Student: What is the target?

Tutor: It is an HPr family phosphocarrier protein from Clostridia, or possibly one domain of it. The site spans two helical stretches and the loops beside them.

Student: Here are the sequences, each numbered sequentially rather than by an antibody scheme.

Target: MVTEKFTVKNEQGLHMRPAGVLSKAAAKYPCEVKLNVGDKQINAKSIMMIIGGCIKCGMEVEVVCNGEQETECLAELKELFLSGFGE

Starting nanobody: QVQLVESGGGLVQAGGSLRLSCAASGFISIYARMAWYRQAPGKEREWVAAITVRNGGTRYADSVKGRFTISRDNAKNTVYLQMNSLKPEDTAVYYCNVLNISDDFDVDFYWGQGTQVTVSA

Folding the sequences together gives this model.
């Protein structure tokens, strides 16, 4: 299990496009991928759960990858968070 | 699909400057991030700097802030790394990297073959 925290930089938070990019990237990996945001835990492979999480600009998100290819998965998701999902 | 070719490496004395170039062929999305990494002998590859295509936002590793500048030529698929006040610790193979994000949310990574930078005392 590997984890890392990121601050959301997107002005509109993890809206439709960053949520779509995040969920599709996570879905490529066999490991479990969760987002911890405050007291909520969100399945990162579900675009609907990410959007329903109402993750806003400035919120801290802990990404948790657990299972096969967990390190590769976290490395990719880190680059997405740091680049603002291309926004 | 995207091919990256670095150039501009060489031997320079400490305190000197070098400018690296990375020419990309193929499609680079407006959502892409272009970056430089480096790897010194016996060490792991480390991130140096990044630029976001869409908004031109830049990020730098703490070890290079104020000395290195990443930039991009909008008319060409080329990213640059201007390296000033070079130190022997900057000696490494420098790699260009592209994170490409498609309109369909596909994420792909591309790497160049690297260019050697050697900074003598």
């Amino acid at each position: 299990m590997v984890t890392e925290k990121f601050t959301v930089k997107n002005e509109q938070g993890l809206h439709m496009r960053p949520a779509g990019v995040l969920s599709k990237a996570a879905a490529k990996y066999p490991c479990e991928v969760k987002l911890n945001v405050g007291d909520k835990q969100i399945n990162a492979k579900s675009i609907m759960m990410i959007i329903g999480g109402c993750i806003k600009c400035g919120m801290e998100v802990e990404v948790v990858c657990n299972g096969e290819q967990e390190t590769e998965c976290l490395a990719e998701l880190k680059e997405l968070f740091l680049s603002g999902f291309g926004e | 699909q995207v091919q990256l070719v670095e150039s501009g490496g060489g031997l320079v004395q400490a305190g000197g400057s070098l400018r690296l170039s990375c020419a990309a062929s193929g499609f680079i999305s407006i959502y892409a991030r272009m970056a430089w990494y480096r790897q010194a002998p016996g060490k792991e590859r480390e991130w140096v700097a990044a630029i976001t295509v869409r908004n031109g936002g830049t990020r730098y590793a703490d070890s290079v802030k104020g000395r290195f500048t990443i930039s991009r030529d909008n008319a060409k698929n080329t990213v640059y790394l201007q390296m000033n006040s070079l130190k022997p610790e900057d000696t490494a193979v420098y790699y260009c990297n592209v994170l490409n994000i498609s309109d369909d949310f596909d994420v792909d990574f591309y790497w160049g073959q690297g260019t050697q930078v050697t900074v003598s005392a």

How do they meet?

Tutor: The binder's CDR3 lies across a hydrophobic patch formed by the target's V21 and L80, with basic R17, K24 and K28 on one side and acidic E76 and E79 on the other. CDR1 and CDR2 reach the target's tail, from L82 to E87. All structures and binding effects here are computed, not measured, and reflect a model's assessment of the interface. Each mutant is built on and compared with the incumbent, the best design so far.

Student: What does R59F+V107I do to the binder?

Tutor: Predicted affinity is much lower. In CDR2, R59 originally hydrogen-bonds to the backbone of target L82, while V107 in CDR3 rests against target E76 and L80. Phenylalanine cannot make that hydrogen bond, and isoleucine needs more room. The model cannot place the mutant reliably, though, so the cause is uncertain.

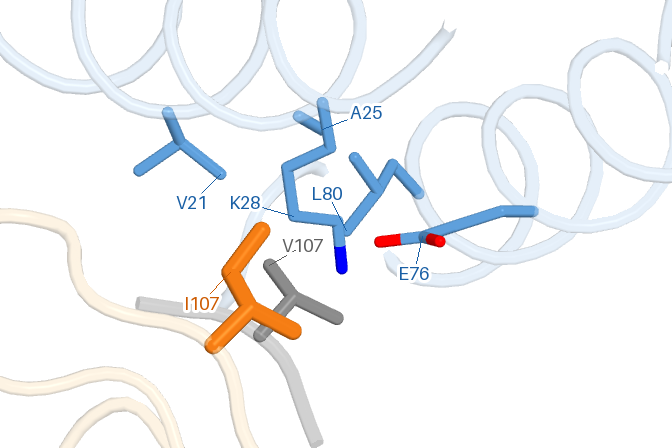
V107I is shown near target V21, K28, E76 and L80, with the old side chain gray, the new one orange and target residues blue. Dashes in these pictures mark polar contacts in a single prediction; only those that persist from model to model count as bonds in the text.

Student: And G57R+F109R?

Tutor: This mutant is more likely to bind, by the model, and becomes the incumbent. In CDR2, G57 has no steady contact, whereas R57 hydrogen-bonds to the backbone of target K9. In CDR3, F109 only lies against target E76 and E79, but R109 adds salt bridges to them, despite the like charge of target K28 nearby. The binder's R33 loses its own bridge to E79. Arginine plausibly suits this acidic patch, but the credit belongs to the pair.

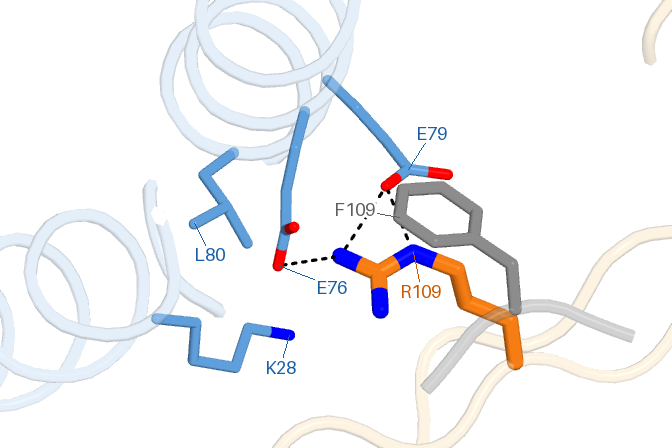
F109R is shown with target K28, E76, E79 and L80.

Student: What about S102R?

Tutor: Predicted affinity is about the same, so the incumbent stays. This CDR3 position makes a backbone hydrogen bond to target R17 with either residue. Because the bond uses the main chain, the added positive charge can probably point elsewhere.

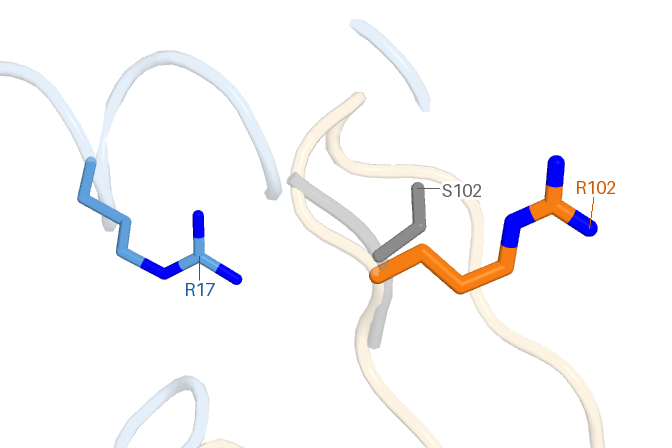
S102R is shown beside target R17.

Student: How does Y31R fare?

Tutor: By the model, it is far less likely to bind. The binder's Y31, in CDR1, leans against target R17. R31 still touches that residue but puts like charges together, so repulsion is a reasonable inference. Binder R57 also loses its bond to target K9, and binder T52 leaves target G86.

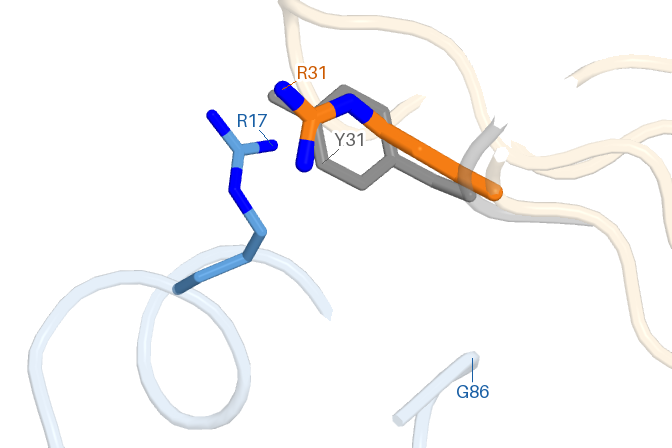
Y31R is shown with target R17 and G86.

Student: What happens with R59Y+F105W?

Tutor: Predicted affinity is lower. Binder Y59 keeps the incumbent's hydrogen bond to the backbone of target E87 but loses the one to S83, lying against K9, S83 and G84 instead. In CDR3, F105 covers target R17, G20, V21 and K24, while the larger W105 gives up K24 and reaches target I47. Either shift could be costly.

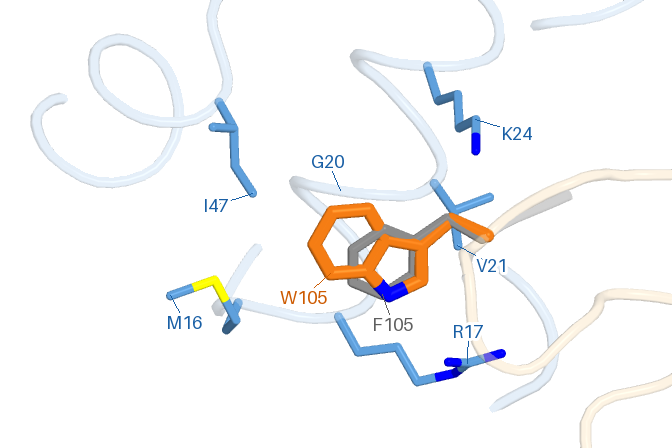
F105W is shown among target R17, G20, V21, K24 and I47.

Student: And R33H+T52R?

Tutor: That pair is much less likely to bind, by the model. In the incumbent, R33 of CDR1 touches target S83, and T52 of CDR2 sits against target G86 and E87. A long arginine may not fit where threonine does, but no dependable arrangement emerges to test that idea.

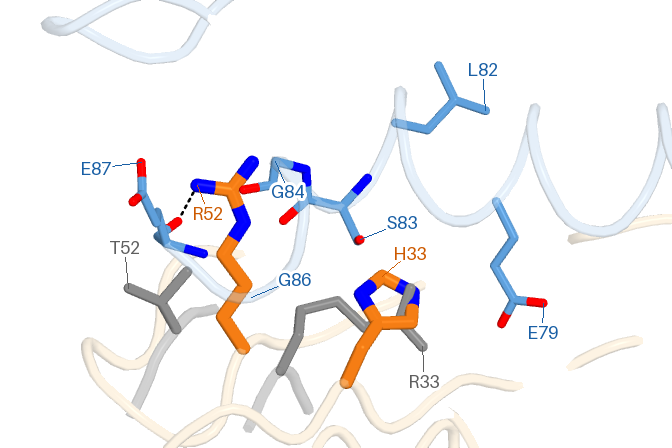
T52R and R33H are shown near target E79, S83, G86 and E87.

Student: What does T52L do?

Tutor: It leaves predicted affinity essentially unchanged, and threonine stays. Binder L52 trades target G86 and E87 for S83. Binder R57 and R59 lose their hydrogen bonds to the backbones of target K9 and E87, while binder Y31, R59 and I101 pick up packing contacts. The gains and losses seem to cancel.

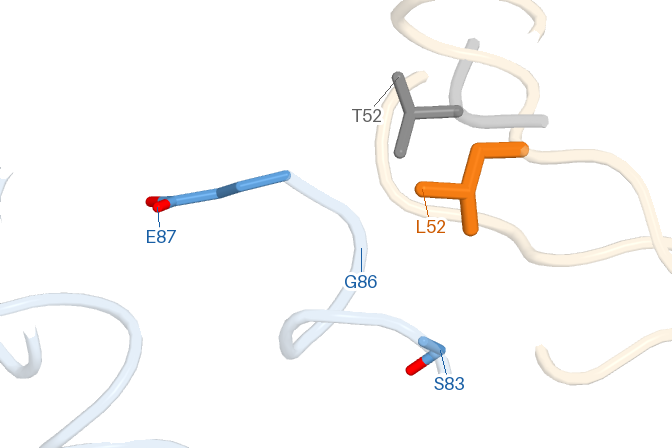
T52L is shown with target S83, G86 and E87.

Student: How about Y31K+T52I?

Tutor: Predicted affinity falls sharply. The model finds no convincing placement, so the new contacts are unknown. Lysine would again bring positive charge toward target R17, which fits the Y31R result. Isoleucine could also disturb the fit against target G86 and E87, even though leucine is tolerated there.

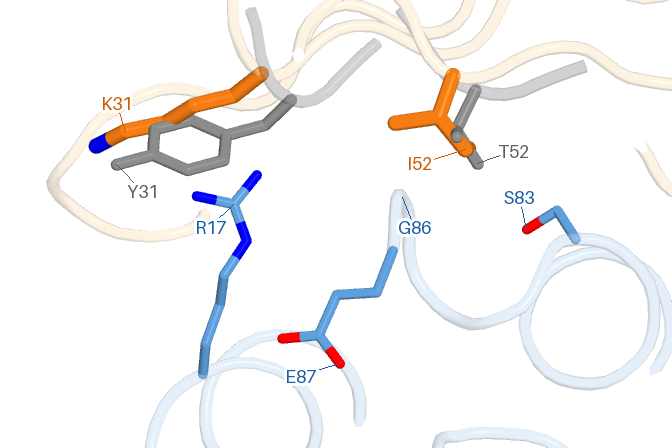
T52I and Y31K are shown near target R17, S83, G86 and E87.

Student: What comes of R33P?

Tutor: It is far more likely to bind, by the model, and takes over as the incumbent. Binder R33, already without its salt bridge, touches only target S83, whereas P33 nestles against both S83 and G86. Binder A50, L99 and I101 also gain contact with target S83, L80 and V21, respectively. A compact, rigid ring may let the surfaces settle closer or steady CDR1. This mutation comes alone, so the gain is its own.

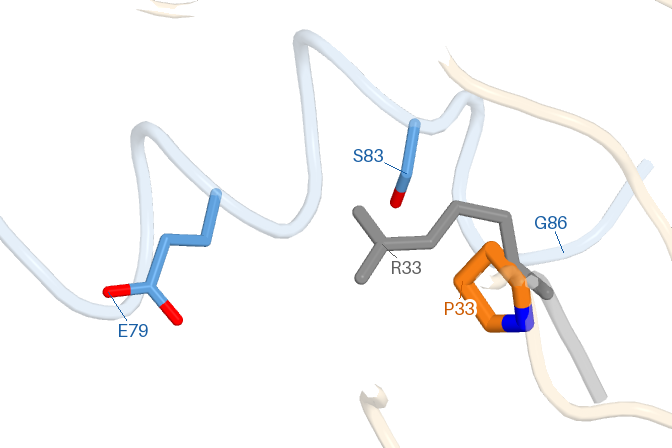
R33P is shown with target E79, S83 and G86.

Student: And A50P+D104E?

Tutor: Predicted affinity is far lower. In the incumbent, A50 of CDR2 touches target S83, and D104 of CDR3 makes a backbone hydrogen bond to target K24. Proline might distort the strand leading into CDR2, or glutamate might alter the CDR3 loop. The modelled complex is too uncertain to say.

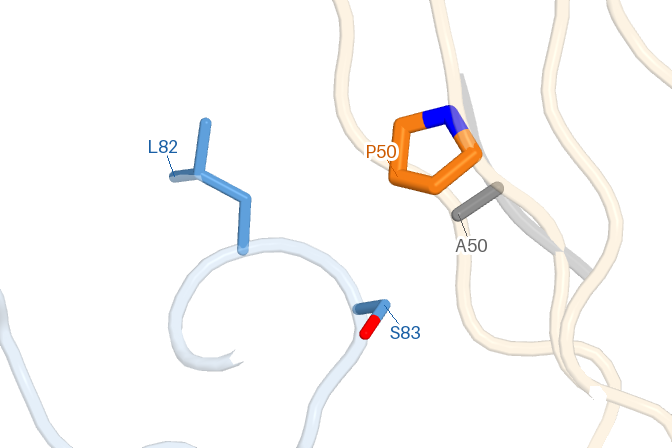
A50P is shown near target L82 and S83.

Student: What about A32S+N100Q?

Tutor: Predicted affinity is higher, making this the new incumbent. Neither position, 32 in CDR1 or 100 in CDR3, steadily touches the target before or after, so contacts do not explain the gain. An effect on loop shape is possible, from either mutation or both.

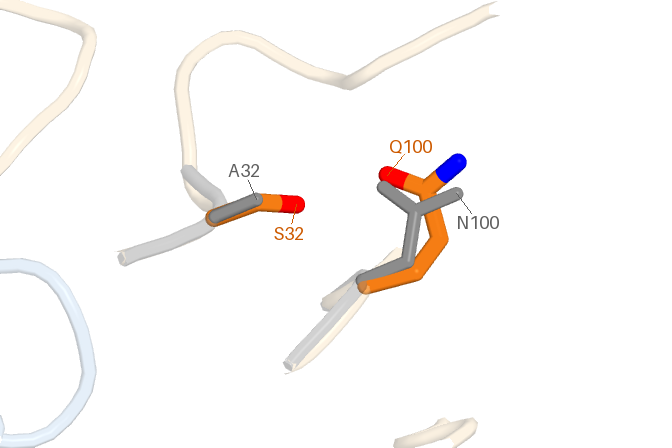
A32S and N100Q are shown, with no target residue close enough to be drawn.

Student: How does Y31R+R109F turn out?

Tutor: The model makes it much less likely to bind and offers no trustworthy structure. Restoring phenylalanine removes the charge that binder R109 pairs with target E76 and E79. But Y31R, beside target R17, is already very damaging alone, so this says little about the separate worth of R109.

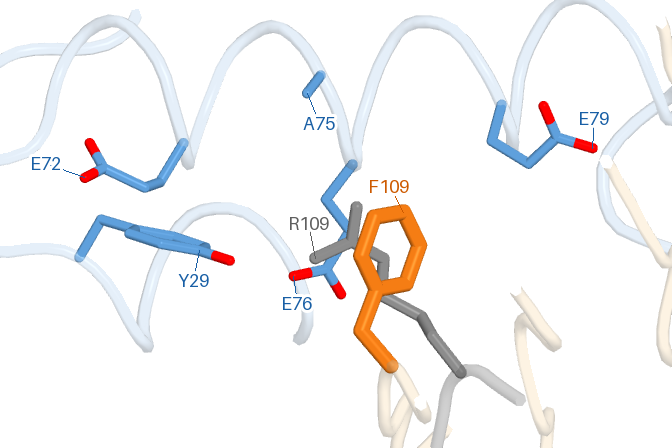
R109F is shown near target Y29, E72, E76 and E79.

Student: And S102I+V107I?

Tutor: Predicted affinity drops a long way. Binder I102 only grazes target R17, losing the backbone hydrogen bond, and neighboring D103 loses its bond to R17 too. Binder I107 keeps target L80 and adds V21 and A25, but loses the backbone bond to K28. These bulkier branched residues may shift CDR3, with extra hydrophobic contact failing to compensate. V107I appears in both this mutant and R59F+V107I, but never alone.

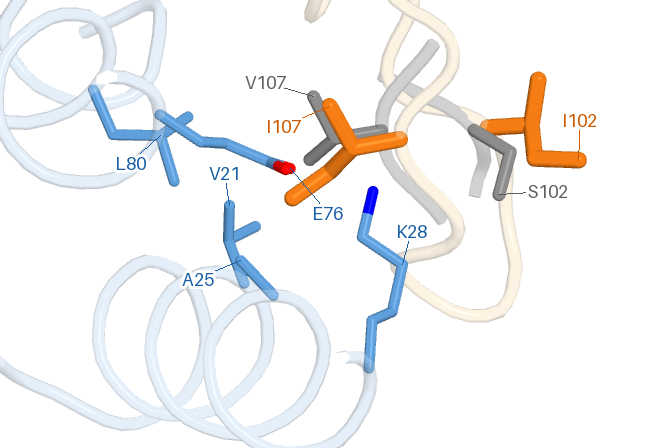
V107I and S102I are shown, with target V21, A25, K28, E76 and L80 drawn.

Student: What does Y31W+R109K give?

Tutor: It is less likely to bind, by the model. Binder W31 lies against target R17 as tyrosine does. K109 keeps the salt bridge to target E79 but loses E76, perhaps because lysine's small charged tip spans less than arginine's broad one. Binder V107 also loses its backbone bond to target K28, and binder R57 its contact with target E11.

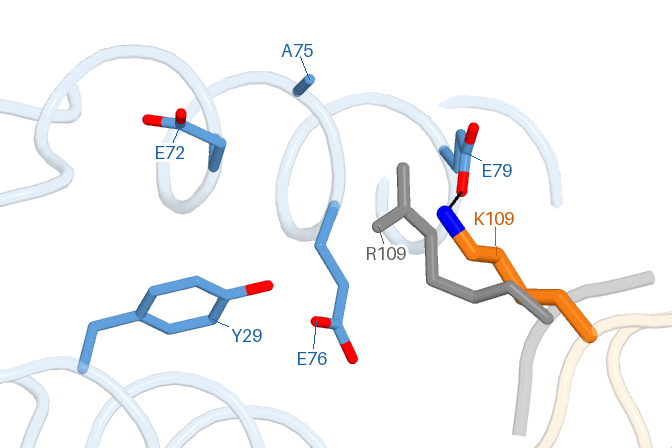
R109K, from Y31W+R109K, is shown near target E72, E76 and E79.

Student: And S102D+R109K?

Tutor: Here too, predicted affinity is lower. Binder D102 preserves the backbone bond to target R17. K109 again bridges to target E79 without E76, and the same K28 and E11 contacts disappear. The repeated pattern points toward R109K, although neither mutant isolates it.

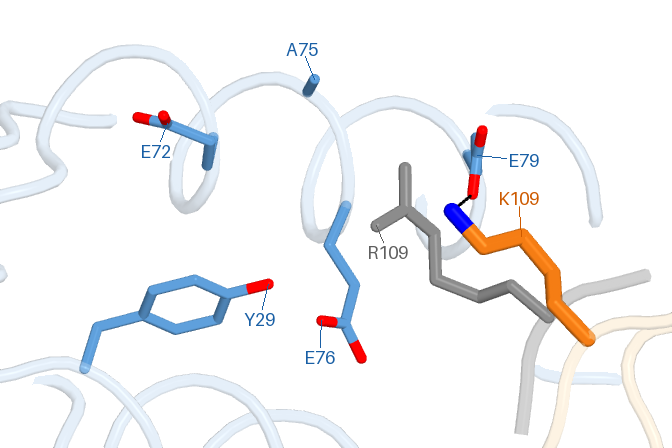
R109K, from S102D+R109K, is shown near target E72, E76 and E79.

Student: What about A50F+R59I?

Tutor: This mutant is far less likely to bind, by the model. Binder F50 spreads beyond target S83 to E79 and L82. I59 still touches S83 but cannot make arginine's hydrogen bond to the E87 backbone. Binder R57 takes up a bond there and leaves target E11, while binder D103 loses its bond to target R17. The large ring may push the binder out of position.

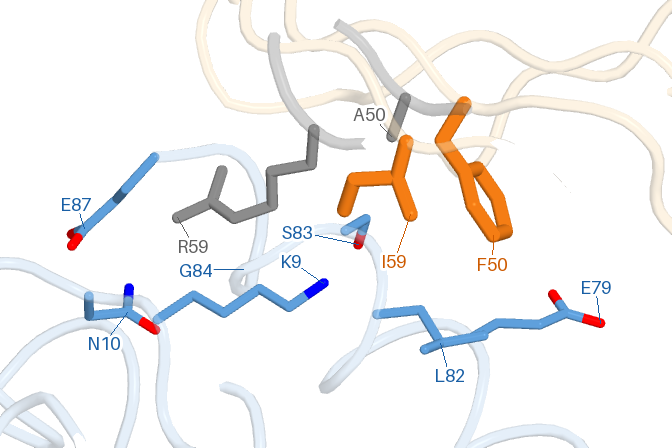
R59I and A50F are shown near target E79, L82, S83 and E87.

Student: How does R59Q+F105N do?

Tutor: Its predicted affinity is much lower. Binder Q59 hydrogen-bonds to target K9 and touches L82, abandoning S83 and E87. N105 hydrogen-bonds to target R17 and still meets G20 and V21, but no longer covers K24. Binder P33, A50 and T52 also lose contacts with the target's tail. The new polar bonds apparently cannot replace the aromatic cover and the hold on the tail.

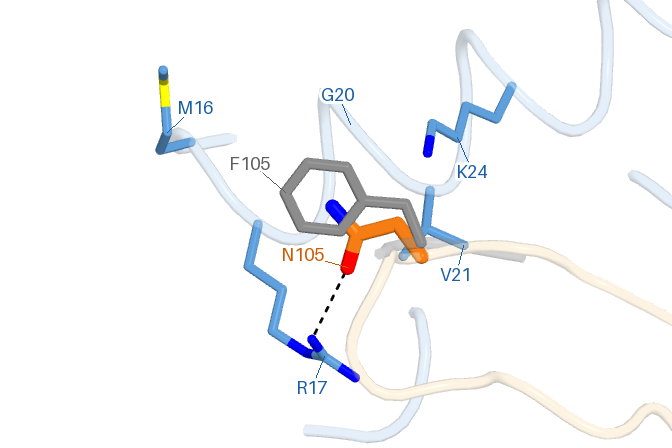
F105N is shown among target R17, G20, V21 and K24.

Student: Which design is best overall?

Tutor: The one carrying A32S+R33P+G57R+N100Q+F109R. Its predicted affinity is far higher than that of the starting nanobody, and the model is confident of its interface.

Final nanobody: QVQLVESGGGLVQAGGSLRLSCAASGFISIYSPMAWYRQAPGKEREWVAAITVRNGRTRYADSVKGRFTISRDNAKNTVYLQMNSLKPEDTAVYYCNVLQISDDFDVDRYWGQGTQVTVSA

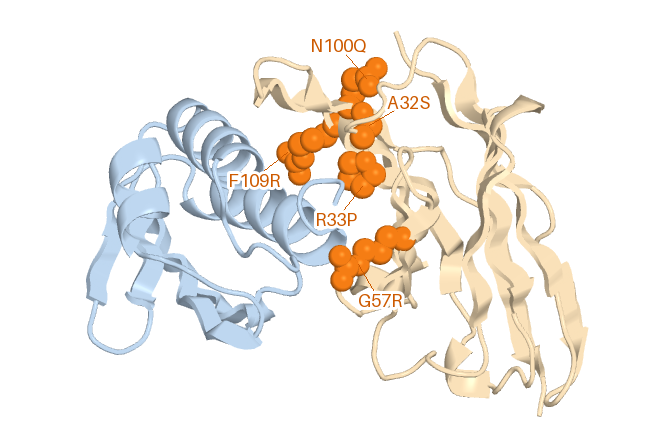
The whole final complex is shown with the target pale blue, the binder pale orange and side chains that differ from the start as orange spheres.

Student: So what does this target want from a binder?

Tutor: The predictions favor a CDR3 that covers the hydrophobic patch, with binder F105 and I101 against target V21, and L99 and V107 against target L80. Around them, the loop's backbone bonds to target R17, K24 and K28. Charges should complement the patch's edges, with binder D106 at target K24 and R109 spanning target E76 and E79.

At the target's tail, they favor a compact proline at binder position 33, the best-supported single improvement, with small A50 nearby and threonine or leucine at 52. Binder R59 bonds to the backbone of target E87, while R57 bonds to that of K9 and forms a salt bridge with E11. S32 and Q100 help as a pair, for reasons the contacts leave open.

The clearest thing to avoid is positive charge at binder position 31, where tyrosine suits target R17. The predictions also lean against replacing R59, F105 or R109, putting proline or a bulky ring at 50, and using isoleucine at 102 or 107, though those warnings rest on paired mutations.